The target is a zinc finger domain-containing protein from Streptomyces.

Target sequence: MLGSDDFKRVESHDCPMSTCAAPSGSPCRTGKNKVAIKYHTARFRLVPQLAKALSVPTPAVRKPGSAWTELPRPVSAGAEPVGHVRLG

Starting minibinder sequence: SDVDKLVDEAEEVGDQAFIASDKQKKKVAKKLEKLIKKFKKLKKKTKSKKDIKIIDEMIDELETRLDYLKNS

Folding the sequences together gives this model.
Amino acid sequence: MLGSDDFKRVESHDCPMSTCAAPSGSPCRTGKNKVAIKYHTARFRLVPQLAKALSVPTPAVRKPGSAWTELPRPVSAGAEPVGHVRLG
Amino acid sequence: SDVDKLVDEAEEVGDQAFIASDKQKKKVAKKLEKLIKKFKKLKKKTKSKKDIKIIDEMIDELETRLDYLKNS
Repeated sequence: MLGSDDFKRVESHDCPMSTCAAPSGSPCRTGKNKVAIKYHTARFRLVPQLAKALSVPTPAVRKPGSAWTELPRPVSAGAEPVGHVRLG
Repeated sequence: SDVDKLVDEAEEVGDQAFIASDKQKKKVAKKLEKLIKKFKKLKKKTKSKKDIKIIDEMIDELETRLDYLKNS
């Protein structure tokens, strides 16, 4: 089931969308600082497996629609976290 | 600001696109098309490179959400 892992792949990247700017490990947010119901296109297009995807829904575990808070950064096997550490 | 206000509207309508029922899809698609046109018009009046980048990001986001509606 590729869908359940898609959000983790997207979250490995910071959101490049200027109005969101969610850091790695956190879901995307709206301009009202709520957890977005789906990940921004500019963010999920960074994942090669999702280059043609039209939507990546925010999973229930991230509580879409709730107040957004920054989450701890994910731990990845063989990760290259240097840029993420610098961003904090 | 005009950019901030339009971004807020675009996020609300874009969320509607994700949850729209079959009966609502045409209405939401028209809202998305109207917003895309508004962003394009606003871009022509915008001199700030930062704001232009935001507008371009929003246009791409809205066009993708419009494609989602048409293919979902």

All structures and effects on binding described here are computed predictions, and none is an experimental measurement.

What does G14D do in the binder's first helix? It is expected to help. Glycine, with no side chain, only grazes the target's K38, whereas aspartate rests against that lysine and forms a salt bridge, the likely source of the gain. Elsewhere, binder I54 meets target T19, while binder T64, R65 and Y68 give up some packing. G14D is carried forward.

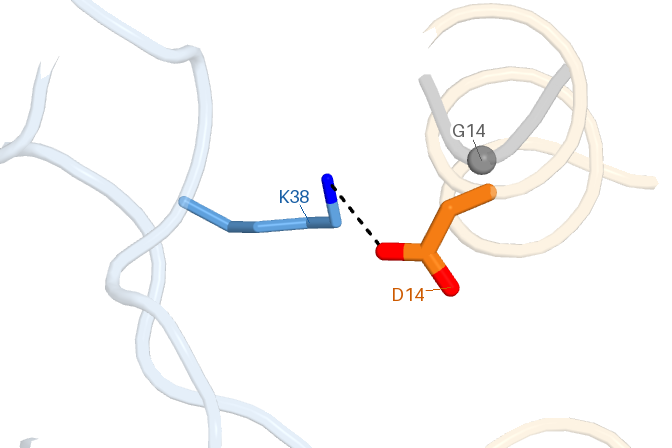
G14D beside target K38, with the old side chain in gray, the new one in orange and the target residue in blue. These views use one predicted model apiece and draw its polar contacts as dashes; the discussion ignores those that don't recur across predictions.

How does the design fare with E57Y, in the third helix? The replacement is expected to help, and it joins G14D. Glutamate touches target M17 and hydrogen bonds to the backbone of S18. Tyrosine gives up that bond but lies against target P16, M17 and A42, a nonpolar patch that plausibly suits a ring better than a charge. Binder M58 also gains contact with M17, and binder T64 and D67 with target L54, though E11 and D14 lose some packing.

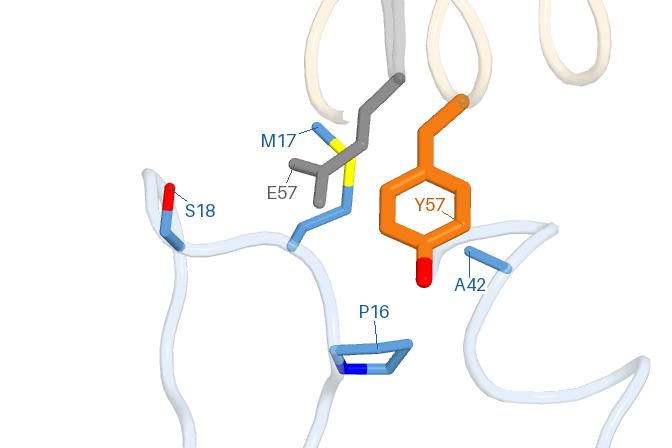
E57Y with target residues P16, M17, S18 and A42.

And if I54D puts an acid one turn away? Predicted binding hardly changes. Isoleucine leans on target T19, while aspartate meets target S18 and hydrogen bonds to its backbone. Binder K50 also reaches S18. The trade seems about even, and I54 stays.

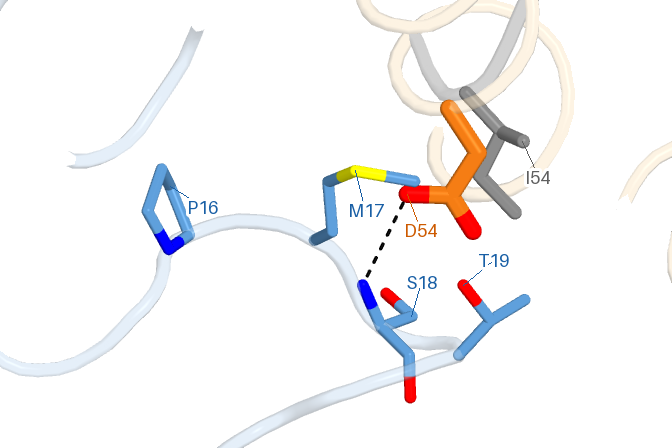
I54D alongside the target stretch from P16 to T19.

What happens when E61L swaps an acid for a hydrophobic side chain? This is expected to hurt badly. Glutamate sits against target H40 and T41 and accepts a hydrogen bond from the backbone of T41. Leucine cannot make that bond, which may be the reason, but this design cannot be placed reliably on the target. E61 is kept.

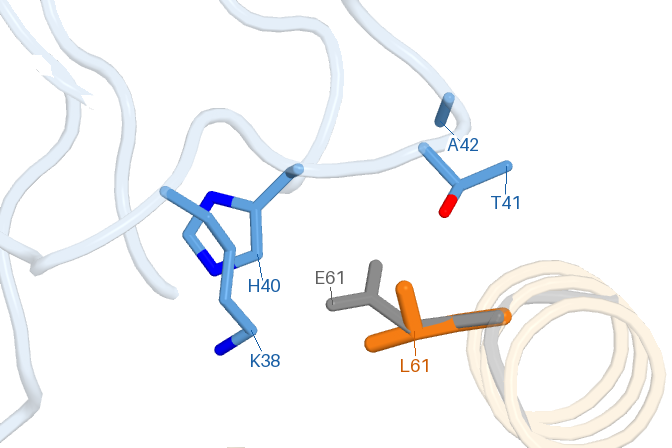
E61L, laid onto the earlier design's pose, with target K38, H40, T41 and A42.

Back in the first helix, what comes of E11N? It is expected to hurt a great deal, so E11 remains. In the best design so far, the glutamate hydrogen bonds to target H40. The shorter asparagine might not reach the histidine, although its modelled position is too uncertain to tell.

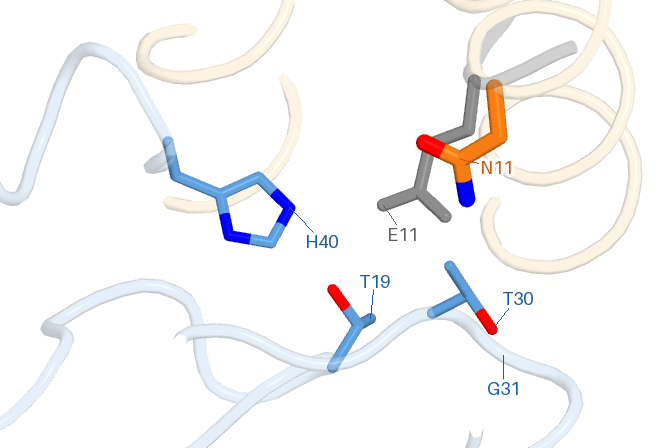
E11N, superimposed on the earlier design's pose, near target T19, T30, G31 and H40.

Where does D14L lead? The replacement is expected to hurt severely and is dropped. Leucine resembles aspartate in shape but has no charge to sustain the salt bridge with target K38. No dependable bound arrangement emerges, so blaming the lost bridge is an inference from the old contact alone.

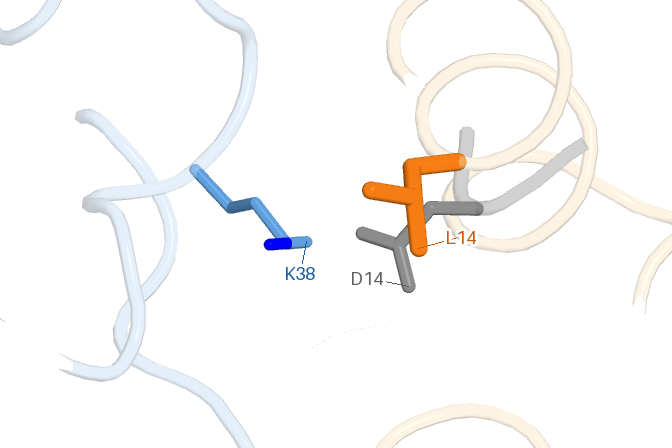
D14L shown with target K38.

What about reversing a charge late in the third helix, with D67R? This is expected to help. Aspartate lies against target L54, yet arginine makes no lasting contact with the target. Binder D14 regains its packing against target K38, but the contacts do not really explain the improvement. The best design so far now carries G14D/E57Y/D67R.

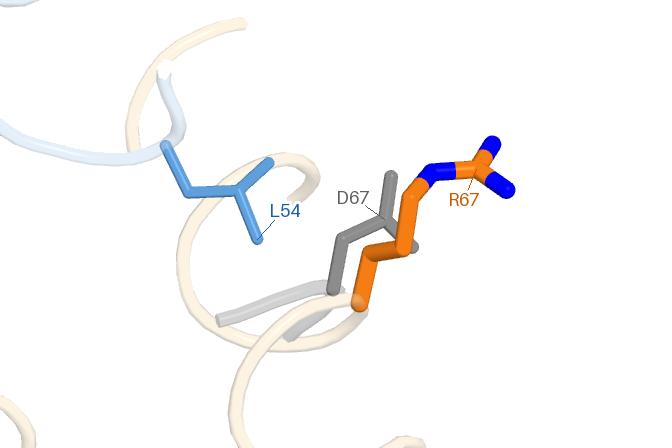
D67R shown with target L54.

What if D15N turns an acid into its amide? Small as it is, the replacement is expected to hurt greatly. Both side chains touch target I37, but the salt bridge to target K38 becomes a hydrogen bond from a neutral group, and binder E11 loses its bond to target H40. The negative charge appears to matter here, and D15 stays.

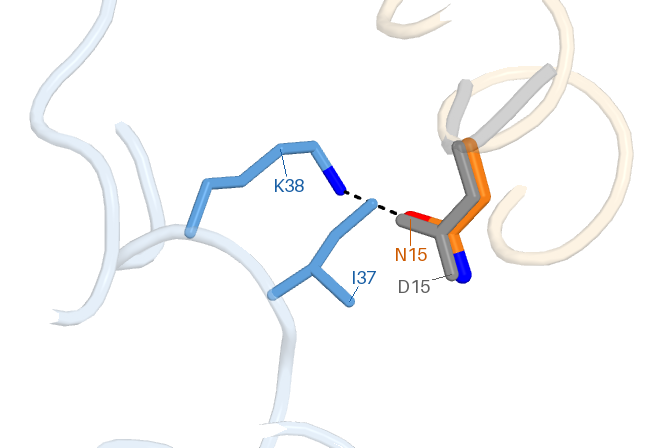
D15N with target residues I37 and K38.

How does shortening an acid, as in E12D, play out? It is expected to make little difference. Glutamate forms a salt bridge with target K32, while aspartate finds no consistent partner. That bridge apparently contributes little, a reminder that salt bridges are not all worth the same. The design keeps E12.

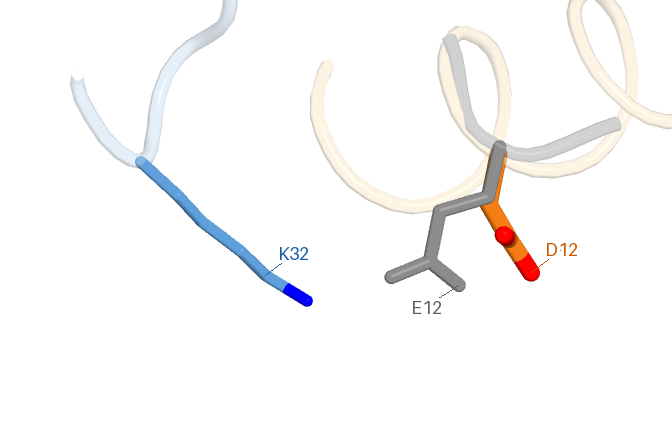
E12D shown with target K32.

What does a large aromatic ring bring, in E11W? It is expected neither to help nor to hurt appreciably. Glutamate now hydrogen bonds to target H40 and the backbone of G31, whereas tryptophan settles against target M17 and H40. Packing may make up for the lost bonds, with H40 engaged either way. The bridge from binder E12 to target K32 also disappears. E11 is retained.

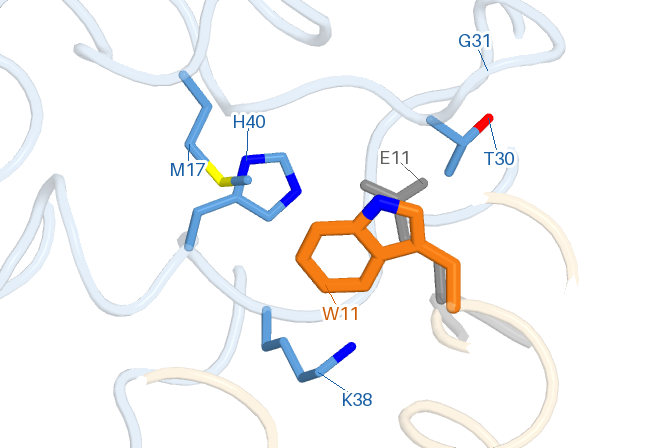
E11W among target residues M17, T30, G31, K38 and H40.

What follows if Y57E restores the starting residue? The reversal is expected to hurt sharply. Glutamate touches target M17 and S18 and hydrogen bonds to the serine's side chain and backbone, but tyrosine's contacts with target P16 and A42 are gone, as is the bond from binder E11 to target H40. Covering the nonpolar patch seems worth more than the new bonds, and Y57 stays.

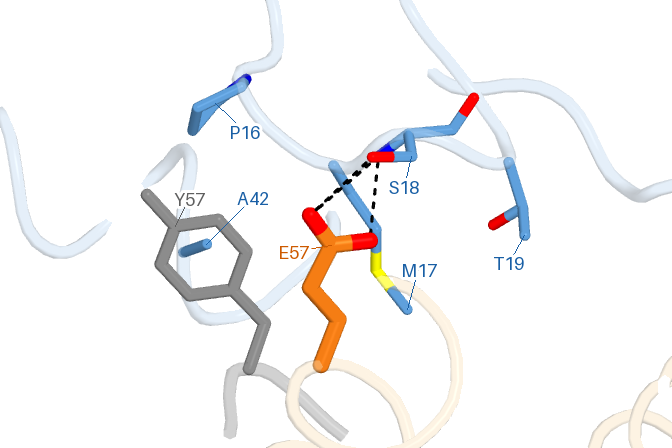
Y57E with target P16, M17, S18, T19 and A42.

How does D14L behave now that the binder has R67? Once more it is expected to hurt badly. This time the contacts can be seen: where aspartate packs and pairs with target K38, leucine scarcely reaches it. Binder D15 also loses its salt bridge to K38, and binder F18 and R65 lose contacts with target S55 and L54, respectively. D14, which is kept, may steady the surrounding interface.

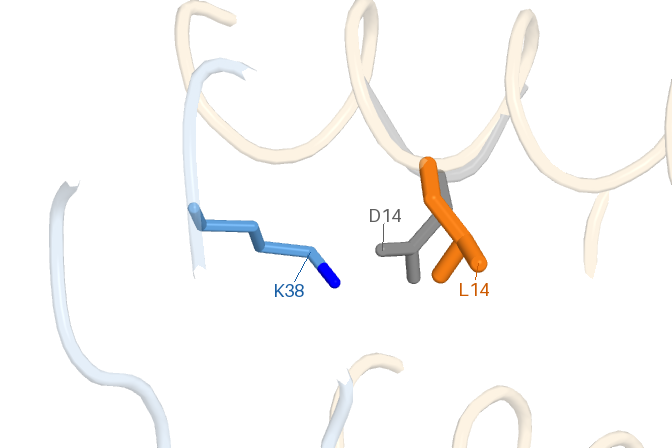
D14L next to target K38.

What is the effect of K50H, in the third helix? Binding is expected to stay about level. Lysine only brushes target S18, and histidine makes a hydrogen bond to it. Such a bond may do little more than replace one to water. K50H is not carried forward.

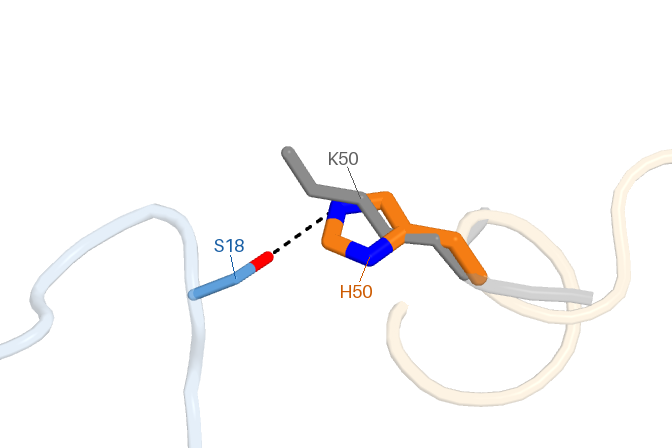
K50H shown with target S18.

How does an amide do at position 14, in D14N? It is expected to hurt, though less than leucine. Asparagine still rests against target K38 but cannot form the salt bridge, and binder E12 loses its bridge to target K32. Taken with glycine and leucine, this suggests that the charge is what sets aspartate apart. D14 remains.

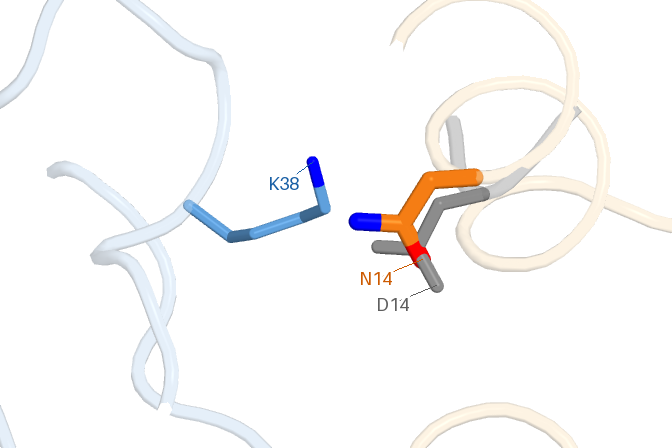
D14N beside target K38.

What if E11R exchanges a negative charge for a positive one? This is expected to hurt heavily, and it is set aside. Arginine touches target T19 and C20 and hydrogen bonds to the side chain and backbone of T19, but glutamate's bonds to target G31 and H40 are lost. Since neutral tryptophan is tolerated, losing the acid cannot be the whole story. Leaving H40, or adding positive charge near the target's lysines, is a likelier cause.

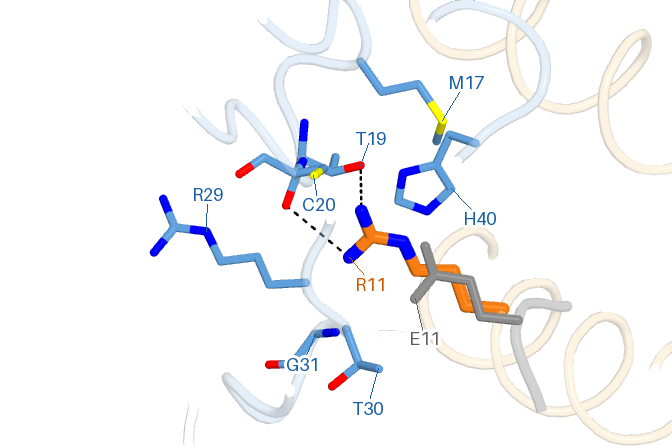
E11R with target M17, T19, C20, R29, T30, G31 and H40.

And a small branched side chain, as in D15T? The replacement is expected to hurt and is not kept. Threonine preserves the contact with target I37 but loses the salt bridge to K38, again pointing to charge. The contacts leave open why it costs less than asparagine.

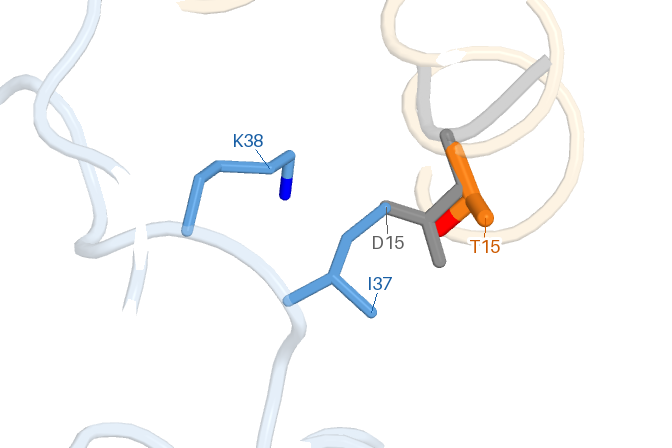
D15T with target I37 and K38.

What does Y68K do near the binder's C-terminus? It is expected to hurt a great deal. Tyrosine lies against target L54, while lysine touches both L54 and S55 and hydrogen bonds to the serine. These contacts alone do not account for the loss. Perhaps a ring covers the leucine better than a flexible, charged chain does, and binder D14 also loses its packing against target K38. Y68 stays.

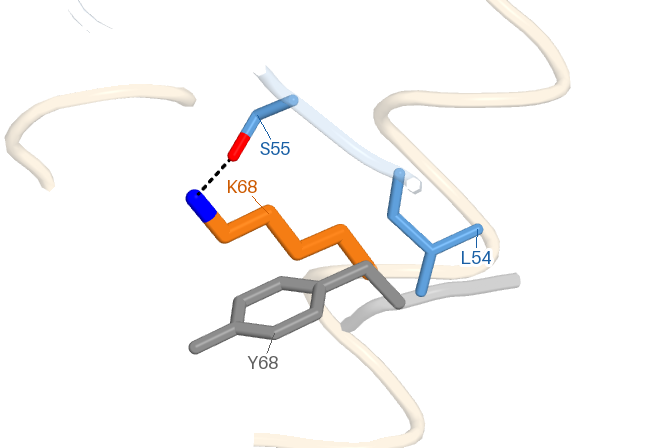
Y68K with target residues L54 and S55.

The best design overall is G14D/E57Y/D67R, which is predicted to bind far better than the start. Its sequence is: SDVDKLVDEAEEVDDQAFIASDKQKKKVAKKLEKLIKKFKKLKKKTKSKKDIKIIDYMIDELETRLRYLKNS

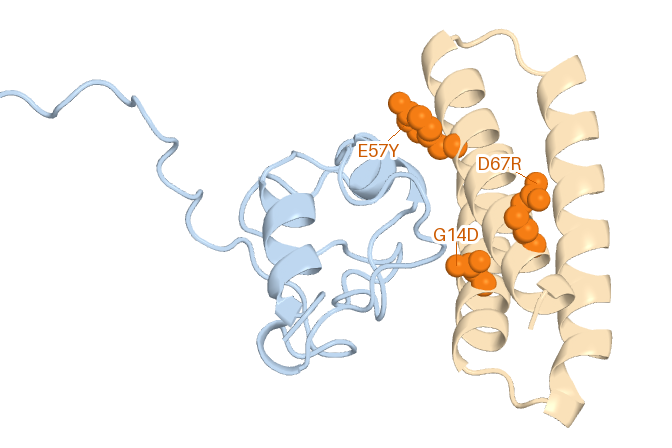
The whole final complex, with the target in pale blue, the binder in pale orange and the side chains changed by G14D/E57Y/D67R as orange spheres.

What, then, does this target want from a binder? On the first helix, the predictions favor negative charges at both 14 and 15, paired with target K38, and every neutral alternative tried there does worse. At 11 they favor a side chain that engages target H40, whether glutamate by hydrogen bonding or tryptophan by packing. Binder F18 lies against target I37, K38, S55 and P57, though no replacement tests its importance.

On the third helix, the predictions favor tyrosine at 57 over target P16, M17 and A42, glutamate at 61 against H40 and the backbone of T41, and tyrosine at 68 against L54. Arginine is preferred to aspartate at 67, for reasons that remain unclear. Binder D60 and T64 make polar contacts with target R45 but are untested, while positions 12, 50 and 54 tolerate the replacements tried.

The predictions weigh against neutralizing the binder's acids at 14, 15 or 61, placing asparagine or arginine at 11, and trading the rings at 57 and 68 for flexible, charged chains, even when the exchange brings new hydrogen bonds.